# Mutations in a minibinder against Hepatospora eriocheir dynein light chain

The target is dynein light chain from Hepatospora eriocheir.

Target sequence: MGEVKKIKFKSKNVKKILLDFVLEIFANFKEESLPERVNIIKDKLDEKFDGGWNVWCGKHITGVCTYITRTFIEFEHDEVFYTIYQTYTPK

Starting binder sequence: QKFSTFKDKYLPEIRLDGKTIFRAVKDKDEDVYGMNANVPLPKEDKKKEKELRKEFVKEIEKQ

In silico complex, binder last:
């Protein structure tokens, strides 16, 4: 039995199909360890939406990055912050 | 294949042939984890990159 934790979004301009996909993966694997969650999310994104995906999580994540427009996803769950974005597409 | 590691203060990384294929931070005090994609990978290296990600996760979970 566990406590229900809400996902808090900070993303403003992201493709809905990407956001929905990431949230579905997270919901299916939120019982896994943090490093496993990171690996699974990246694996599924690279498979479905071309490579170049970056996935991070932790209690303190700060930084700046250049990313492909509308691919930056940031959310919080259970006081863990997730940052996900694409930096390139294969040609 | 040759592997090298480069560690900075917060983001250790794993390189294959001089290309960064995985950058991760394992900081017991901060619990930060990440996997990045700094450069495009050739197709023949994608399978190896997935294997290295799995091994990294296993290594972290042993601690």
């Amino acid at each position: 039995m566990g406590e229900v934790k809400k996902i808090k979004f900070k993303s403003k301009n992201v493709k809905k199909i990407l956001l929905d996909f990431v949230l579905e993966i997270f919901a299916n694997f939120k019982e896994e360890s943090l490093p496993e969650r990171v690996n699974i999310i990246k694996d599924k994104l690279d498979e479905k939406f071309d490579g170049g995906w970056n996935v991070w999580c932790g209690k303190h994540i700060t930084g700046v990055c250049t990313y492909i427009t509308r691919t930056f996803i940031e959310f919080e769950h259970d006081e863990v912050f997730y940052t996900i974005y694409q930096t390139y597409t294969p040609k | 294949q040759k592997f090298s590691t480069f560690k900075d203060k917060y983001l250790p990384e794993i390189r294959l042939d001089g290309k960064t294929i995985f950058r991760a931070v394992k900081d017991k005090d901060e619990d930060v984890y990440g996997m990045n994609a700094n450069v495009p990978l050739p197709k023949e290296d994608k399978k190896k990159e997935k294997e290295l990600r799995k091994e990294f996760v296993k290594e972290i979970e042993k601690q």

All structures and binding outcomes here are computational estimates, and none has been measured.

## Round 1: N38F and E61D

With binder mutations N38F and E61D, the complex is predicted to form more readily. Loop residue N38 has no stable contact, whereas F38 grazes target N54, T87 and Y88. On the helix, D61 keeps the hydrogen bond to target S33 and still lies near the like-charged E36. Binder N36 gains a hydrogen bond to target N54. Neither mutation is isolated, and both are carried forward.

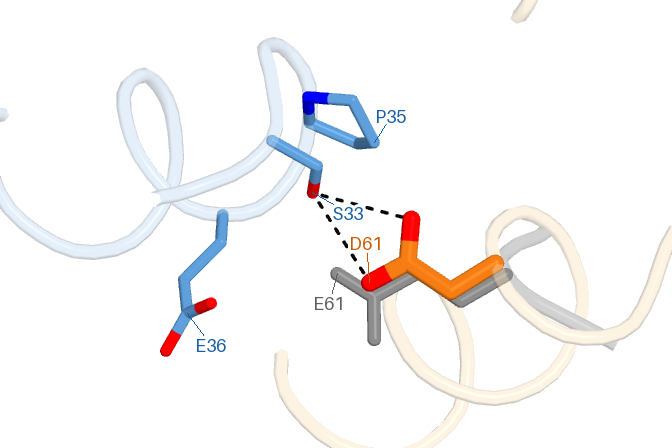
E61D beside target S33, P35 and E36, with the old side chain gray, the new one orange and target residues blue. Each close-up shows one of several predicted models, with close polar atoms joined by dashes; the description keeps to bonds found in a majority of the models.

## Round 2: A37V and D45A

The A37V/D45A form is predicted to outperform the running best. On binder strand 4, V37 still packs against target G52 and Y88 and keeps a backbone hydrogen bond to T87, while another shifts from W53 to N54. Binder V39 loses its backbone bond to target Y88, and helix position 45 makes no lasting contact. Valine's preference for strands may help. Both mutations are kept.

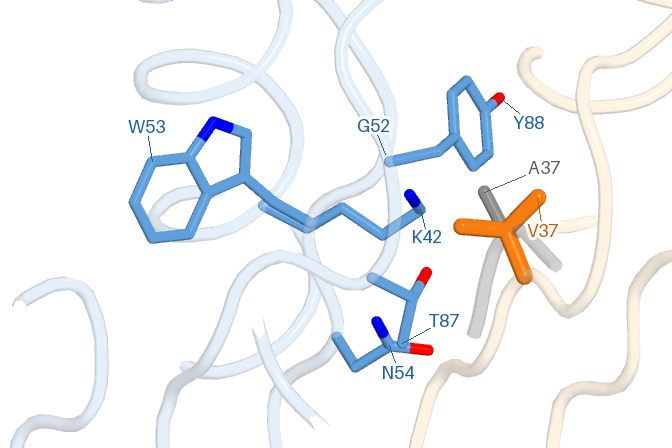
A37V with target G52, W53, N54, T87 and Y88.

## Round 3: Y33I and K48I

For the Y33I/K48I variant, predicted affinity declines sharply, and no reliable complex emerges. Binder Y33 had packed against target L34, P35 and C57 and paired with the C57 backbone, while helix residue K48 had no persistent contact. Altered strand packing or a disturbed helix could be responsible. The running best stands.

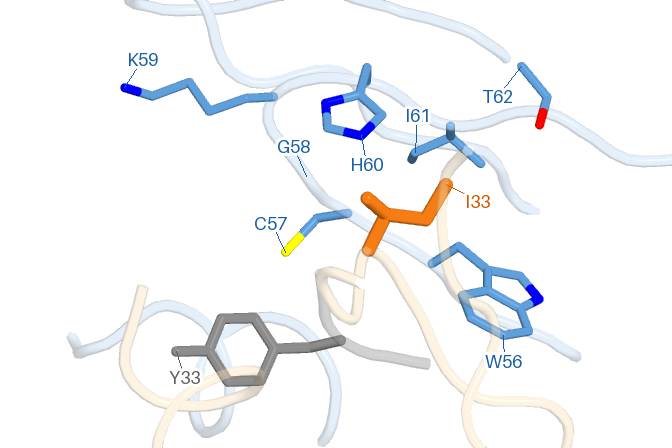
Y33I overlaid on the earlier pose, with target W56, C57, G58 and K59.

## Round 4: V25R, M35D and I60E

V25R, M35D and I60E bring a probable severe impairment, with no dependable pose modelled. In the running best, V25 contacts target W56, M35 contacts target V38 and N39, and I60 contacts target P35. Each mutation puts a charge into hydrophobic packing, which likely costs hydration without compensation. All are discarded.

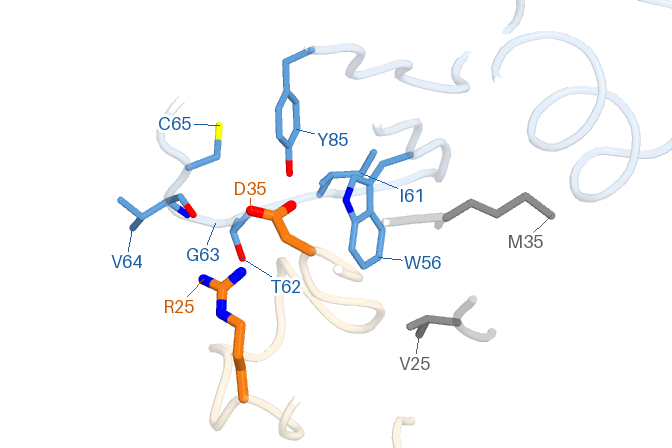
M35D and V25R overlaid on the earlier pose, with target W56, V64, C65 and Y85.

## Round 5: D31H and M35L

The D31H/M35L variant looks, by prediction, like a much worse binder than the running best. H31 skims target C57, G58 and K59, as D31 does. L35 retains the backbone pairing with target V55 and the packing on V38 and N39, and adds K42. These contacts do not explain the decline, and neither mutation is kept.

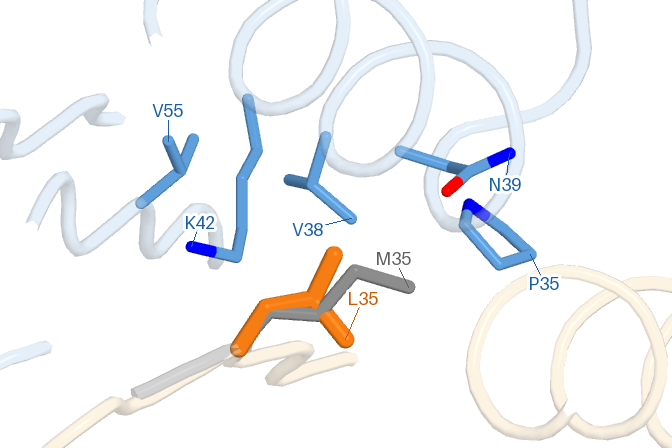
M35L with target P35, V38, N39, K42 and V55.

## Round 6: E30R and F56L

Upon E30R and F56L, the complex is expected to form far less readily, and its arrangement becomes uncertain. Binder loop residue E30 had only brushed target H60, and helix residue F56 target P35. Such light contacts explain little, though a charge reversal near target K59 or weaker packing within the binder might matter. The running best remains.

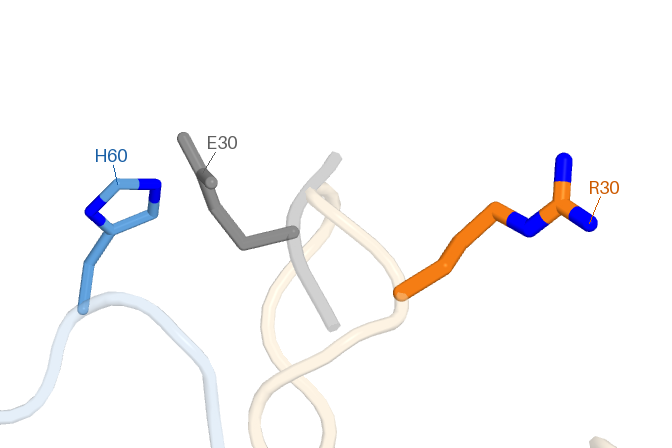
E30R near target H60.

## Round 7: E30Q, V32N and R53I

The E30Q/V32N/R53I form is predicted to perform far worse than the running best and yields no trustworthy pose. Binder R53 had hydrogen-bonded to target N39 and formed a salt bridge with D43, and isoleucine can do neither. V32N makes a strand residue lying against target W56 polar, while E30Q neutralizes a marginal contact. The costs cannot be separated, and the variant is dropped.

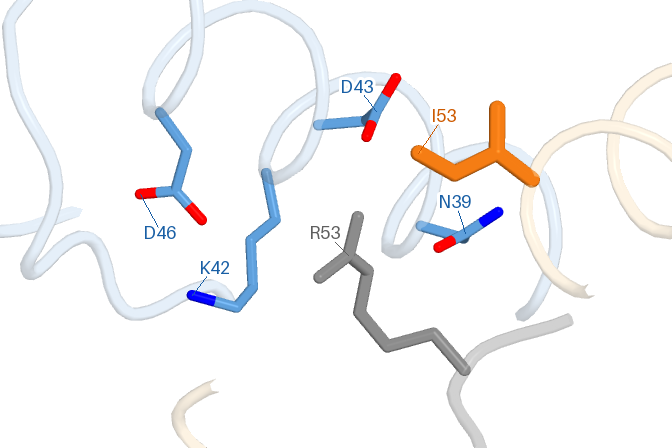
R53I overlaid on the earlier pose, with target N39, K42, D43 and D46.

## Round 8: E30K and V37P

For the E30K/V37P variant, computed affinity declines steeply. Binder residue 30 moves its light contact from target H60 to the like-charged K59. P37 packs against target G52, W53, N54 and Y88 but loses the backbone hydrogen bonds to N54 and T87, plausibly because proline lacks an amide hydrogen and constrains the strand. Bonds gained from binder V39 to target Y88 and from binder K50 to target D43 apparently do not compensate. The running best is unchanged.

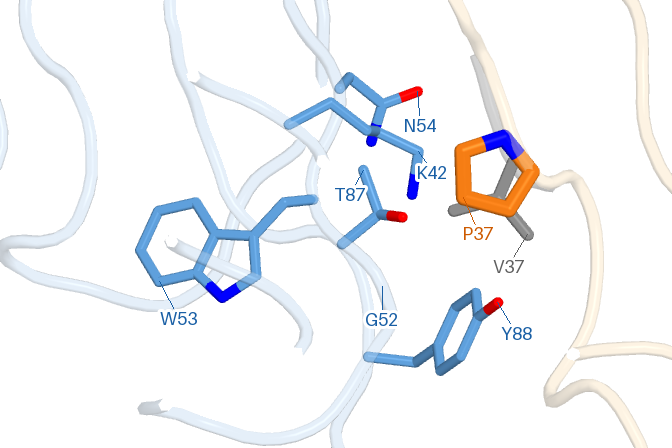
V37P with target G52, W53, N54, T87 and Y88.

## Round 9: V37A and A45N

V37A with A45N is predicted to be a large impairment. A37 keeps the same target partners as valine, N45 stays clear of the interface, and binder V39 regains its backbone bond to target Y88. The contacts leave this unexplained, although both mutations favor their local secondary structure less than the residues they replace. Neither is retained.

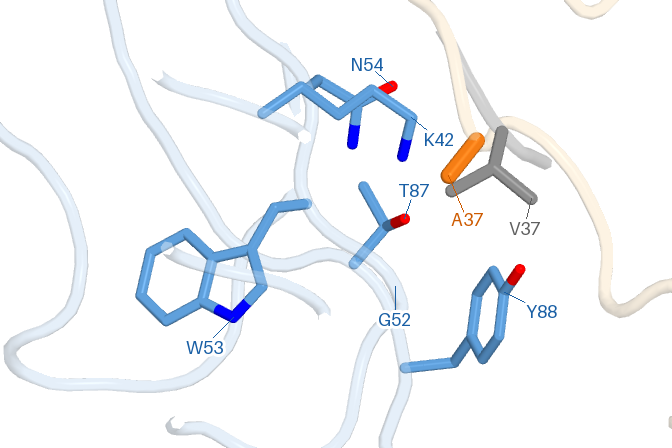
V37A with target G52, N54, T87 and Y88.

## Round 10: D31P and Y33F

The D31P/Y33F variant looks like a far weaker binder in the model. P31 now packs against target K59, and F33 keeps the tyrosine's contacts while adding target V38. Binder N36 gains a hydrogen bond to target W56, and binder R53 stops packing on target D43. These changes offer no clear cause, but proline may strain strand 4. The variant is set aside.

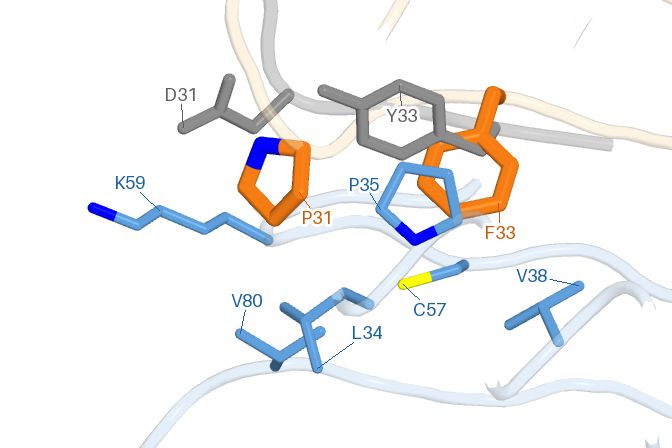
Y33F and D31P with target L34, P35, V38, C57 and K59.

## Round 11: V39A and E49K

With V39A and E49K, the complex is predicted to form much less readily, and no convincing pose is found. Binder V39 had only grazed target Y88, but helix residue E49 had formed a salt bridge with target K42. Lysine would repel that partner, which may outweigh any attraction to nearby D46. The running best holds.

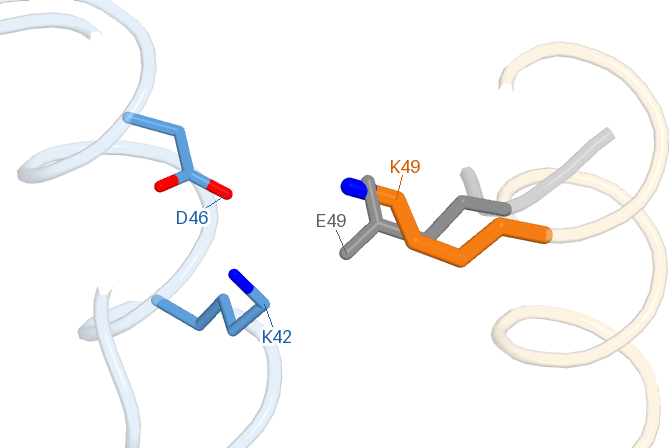
E49K with target K42 and D46.

## Round 12: G34A and M35I

The G34A/M35I form is computed to perform far below the running best. G34 lightly touches target V38, V55 and W56, whereas A34 packs on W56, and binder V25 loses its contact with that ring. I35 keeps methionine's contacts and adds target K42. The new methyl at 34 may crowd the tryptophan, though it is not tested alone. Both mutations are rejected.

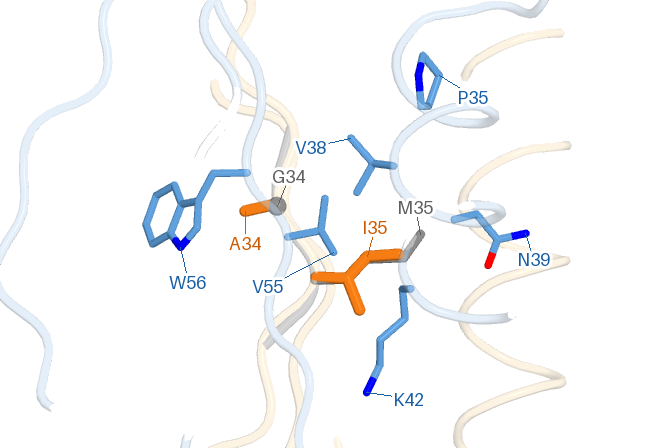
M35I and G34A with target V38, N39, K42, V55 and W56.

## Round 13: E30D, M35F and E49D

For the E30D/M35F/E49D variant, expected affinity falls sharply, without a reliable pose. A rigid ring may fit poorly where flexible M35 lies against target V38 and N39. The aspartates keep their charge but shorten the reach toward target H60 and K42, possibly breaking the salt bridge from binder position 49. None is carried forward.

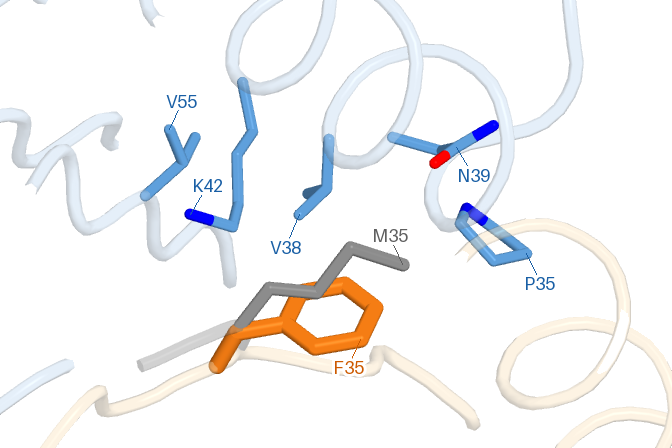
M35F overlaid on the earlier pose, with target V38, N39, K42 and V55.

## Round 14: N36S, V39F and R53M

N36S, V39F and R53M together are a probable major impairment, and the model settles on no credible complex. Serine offers less surface where N36 meets target W56, and phenylalanine adds bulk near target Y88. Methionine cannot reproduce the polar bonds from R53 to target N39 and D43, a loss shared with round 7. The running best stays.

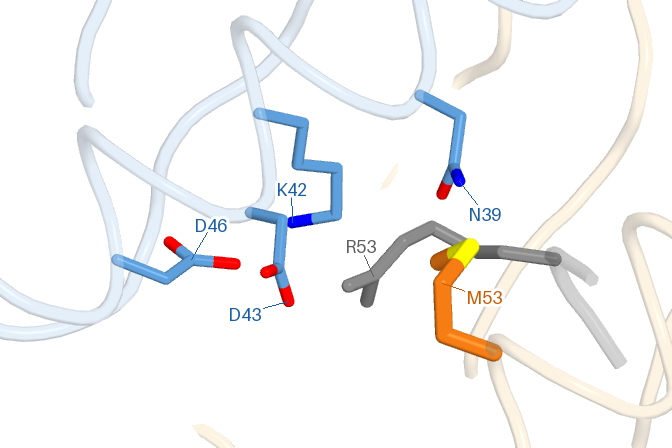
R53M overlaid on the earlier pose, with target N39, K42, D43 and D46.

## Round 15: Y33I, V37E and V39K

The Y33I/V37E/V39K variant looks, by prediction, like a better binder than the running best. I33 keeps the backbone pairing with target C57 and packs against L34, P35 and V38. E37 preserves valine's contacts and adds a salt bridge to target K42 and a hydrogen bond to Y88, which plausibly outweigh its proximity to D46. K39, like V39, only brushes target Y88. Isoleucine is thus tolerated at 33 here, suggesting that round 3 reflects K48I or the different sequence context. All three mutations are carried forward.

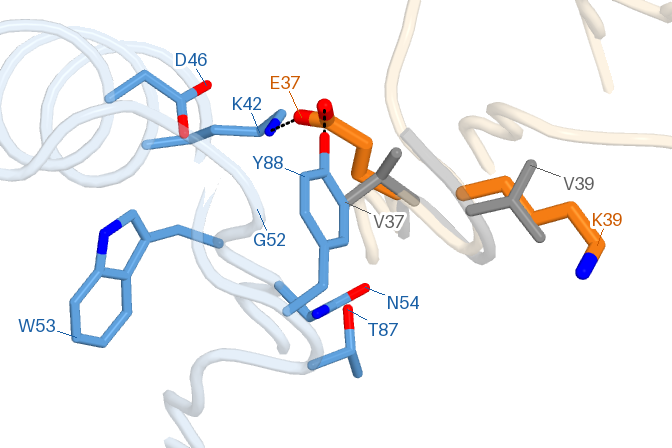
V37E and V39K with target K42, D46, N54, T87 and Y88.

## Round 16: P40E and R53K

Upon P40E and R53K, the complex is predicted to form far less readily and has no well-defined pose. P40E removes a loop proline that packs on target Y88. R53K keeps the charge but lacks the guanidinium group, which can engage target N39 and D43 together. Either may contribute, and both are discarded.

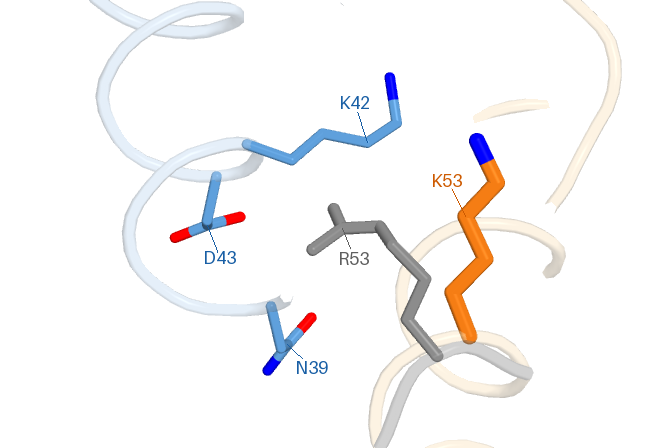
R53K overlaid on the earlier pose, with target N39, K42 and D43.

## Round 17: D31L and E49P

The D31L/E49P form is expected to perform much worse than the running best. L31 keeps the faint contacts with target C57, G58 and K59, while P49 loses the salt bridge to target K42 and may distort the helix. Binder K50 gains packing on target D43, but R53 sits close to the like-charged target K42, and binder F22, V25 and E37 lose packing on target K42, W56 and G52, respectively. The running best is retained.

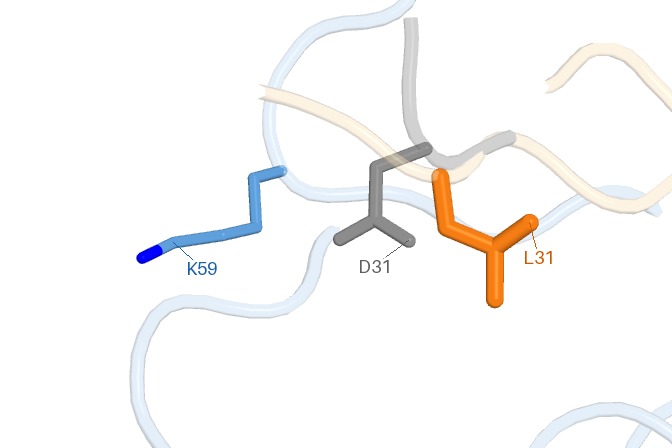
D31L beside target K59.

## Final design and target preferences

The overall best is the round 15 design, carrying Y33I, A37E, N38F, V39K, D45A and E61D. It is predicted to bind far better than the start, with a confidently modelled interface.

Final binder sequence: QKFSTFKDKYLPEIRLDGKTIFRAVKDKDEDVIGMNEFKPLPKEAKKKEKELRKEFVKEIDKQ

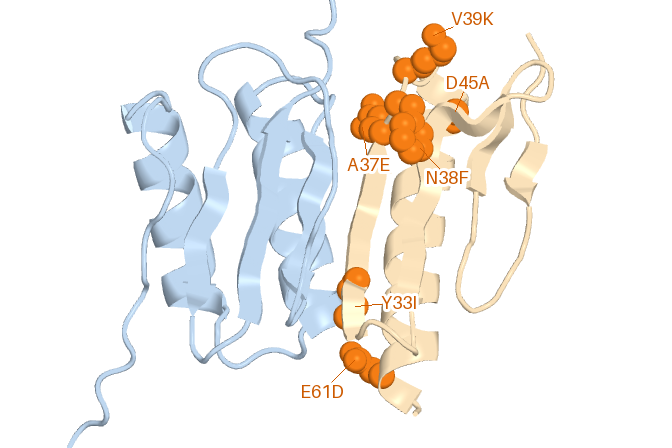
The final complex, with the target pale blue, the binder pale orange and side chains that differ from the start as orange spheres.

The predictions favor a binder strand whose backbone bonds to target C57, V55, N54 and T87. Hydrophobic I33 and M35 on that strand, with helix residues V57 and I60, cover the target helix from L34 to N39. Binder V25, V32 and N36 surround target W56, with glycine preserved at 34, and binder P40 rests on target Y88.

Among polar contacts, the predictions favor glutamates at binder positions 37 and 49 for target K42, arginine at 53 for target N39 and D43, and a hydrogen-bond acceptor at 61 for target S33. They disfavor variants that put proline into the strand or helix, charge the hydrophobic contacts, or replace M35, E49 or R53, even conservatively. Because every round combines mutations, these preferences for individual positions remain inferences.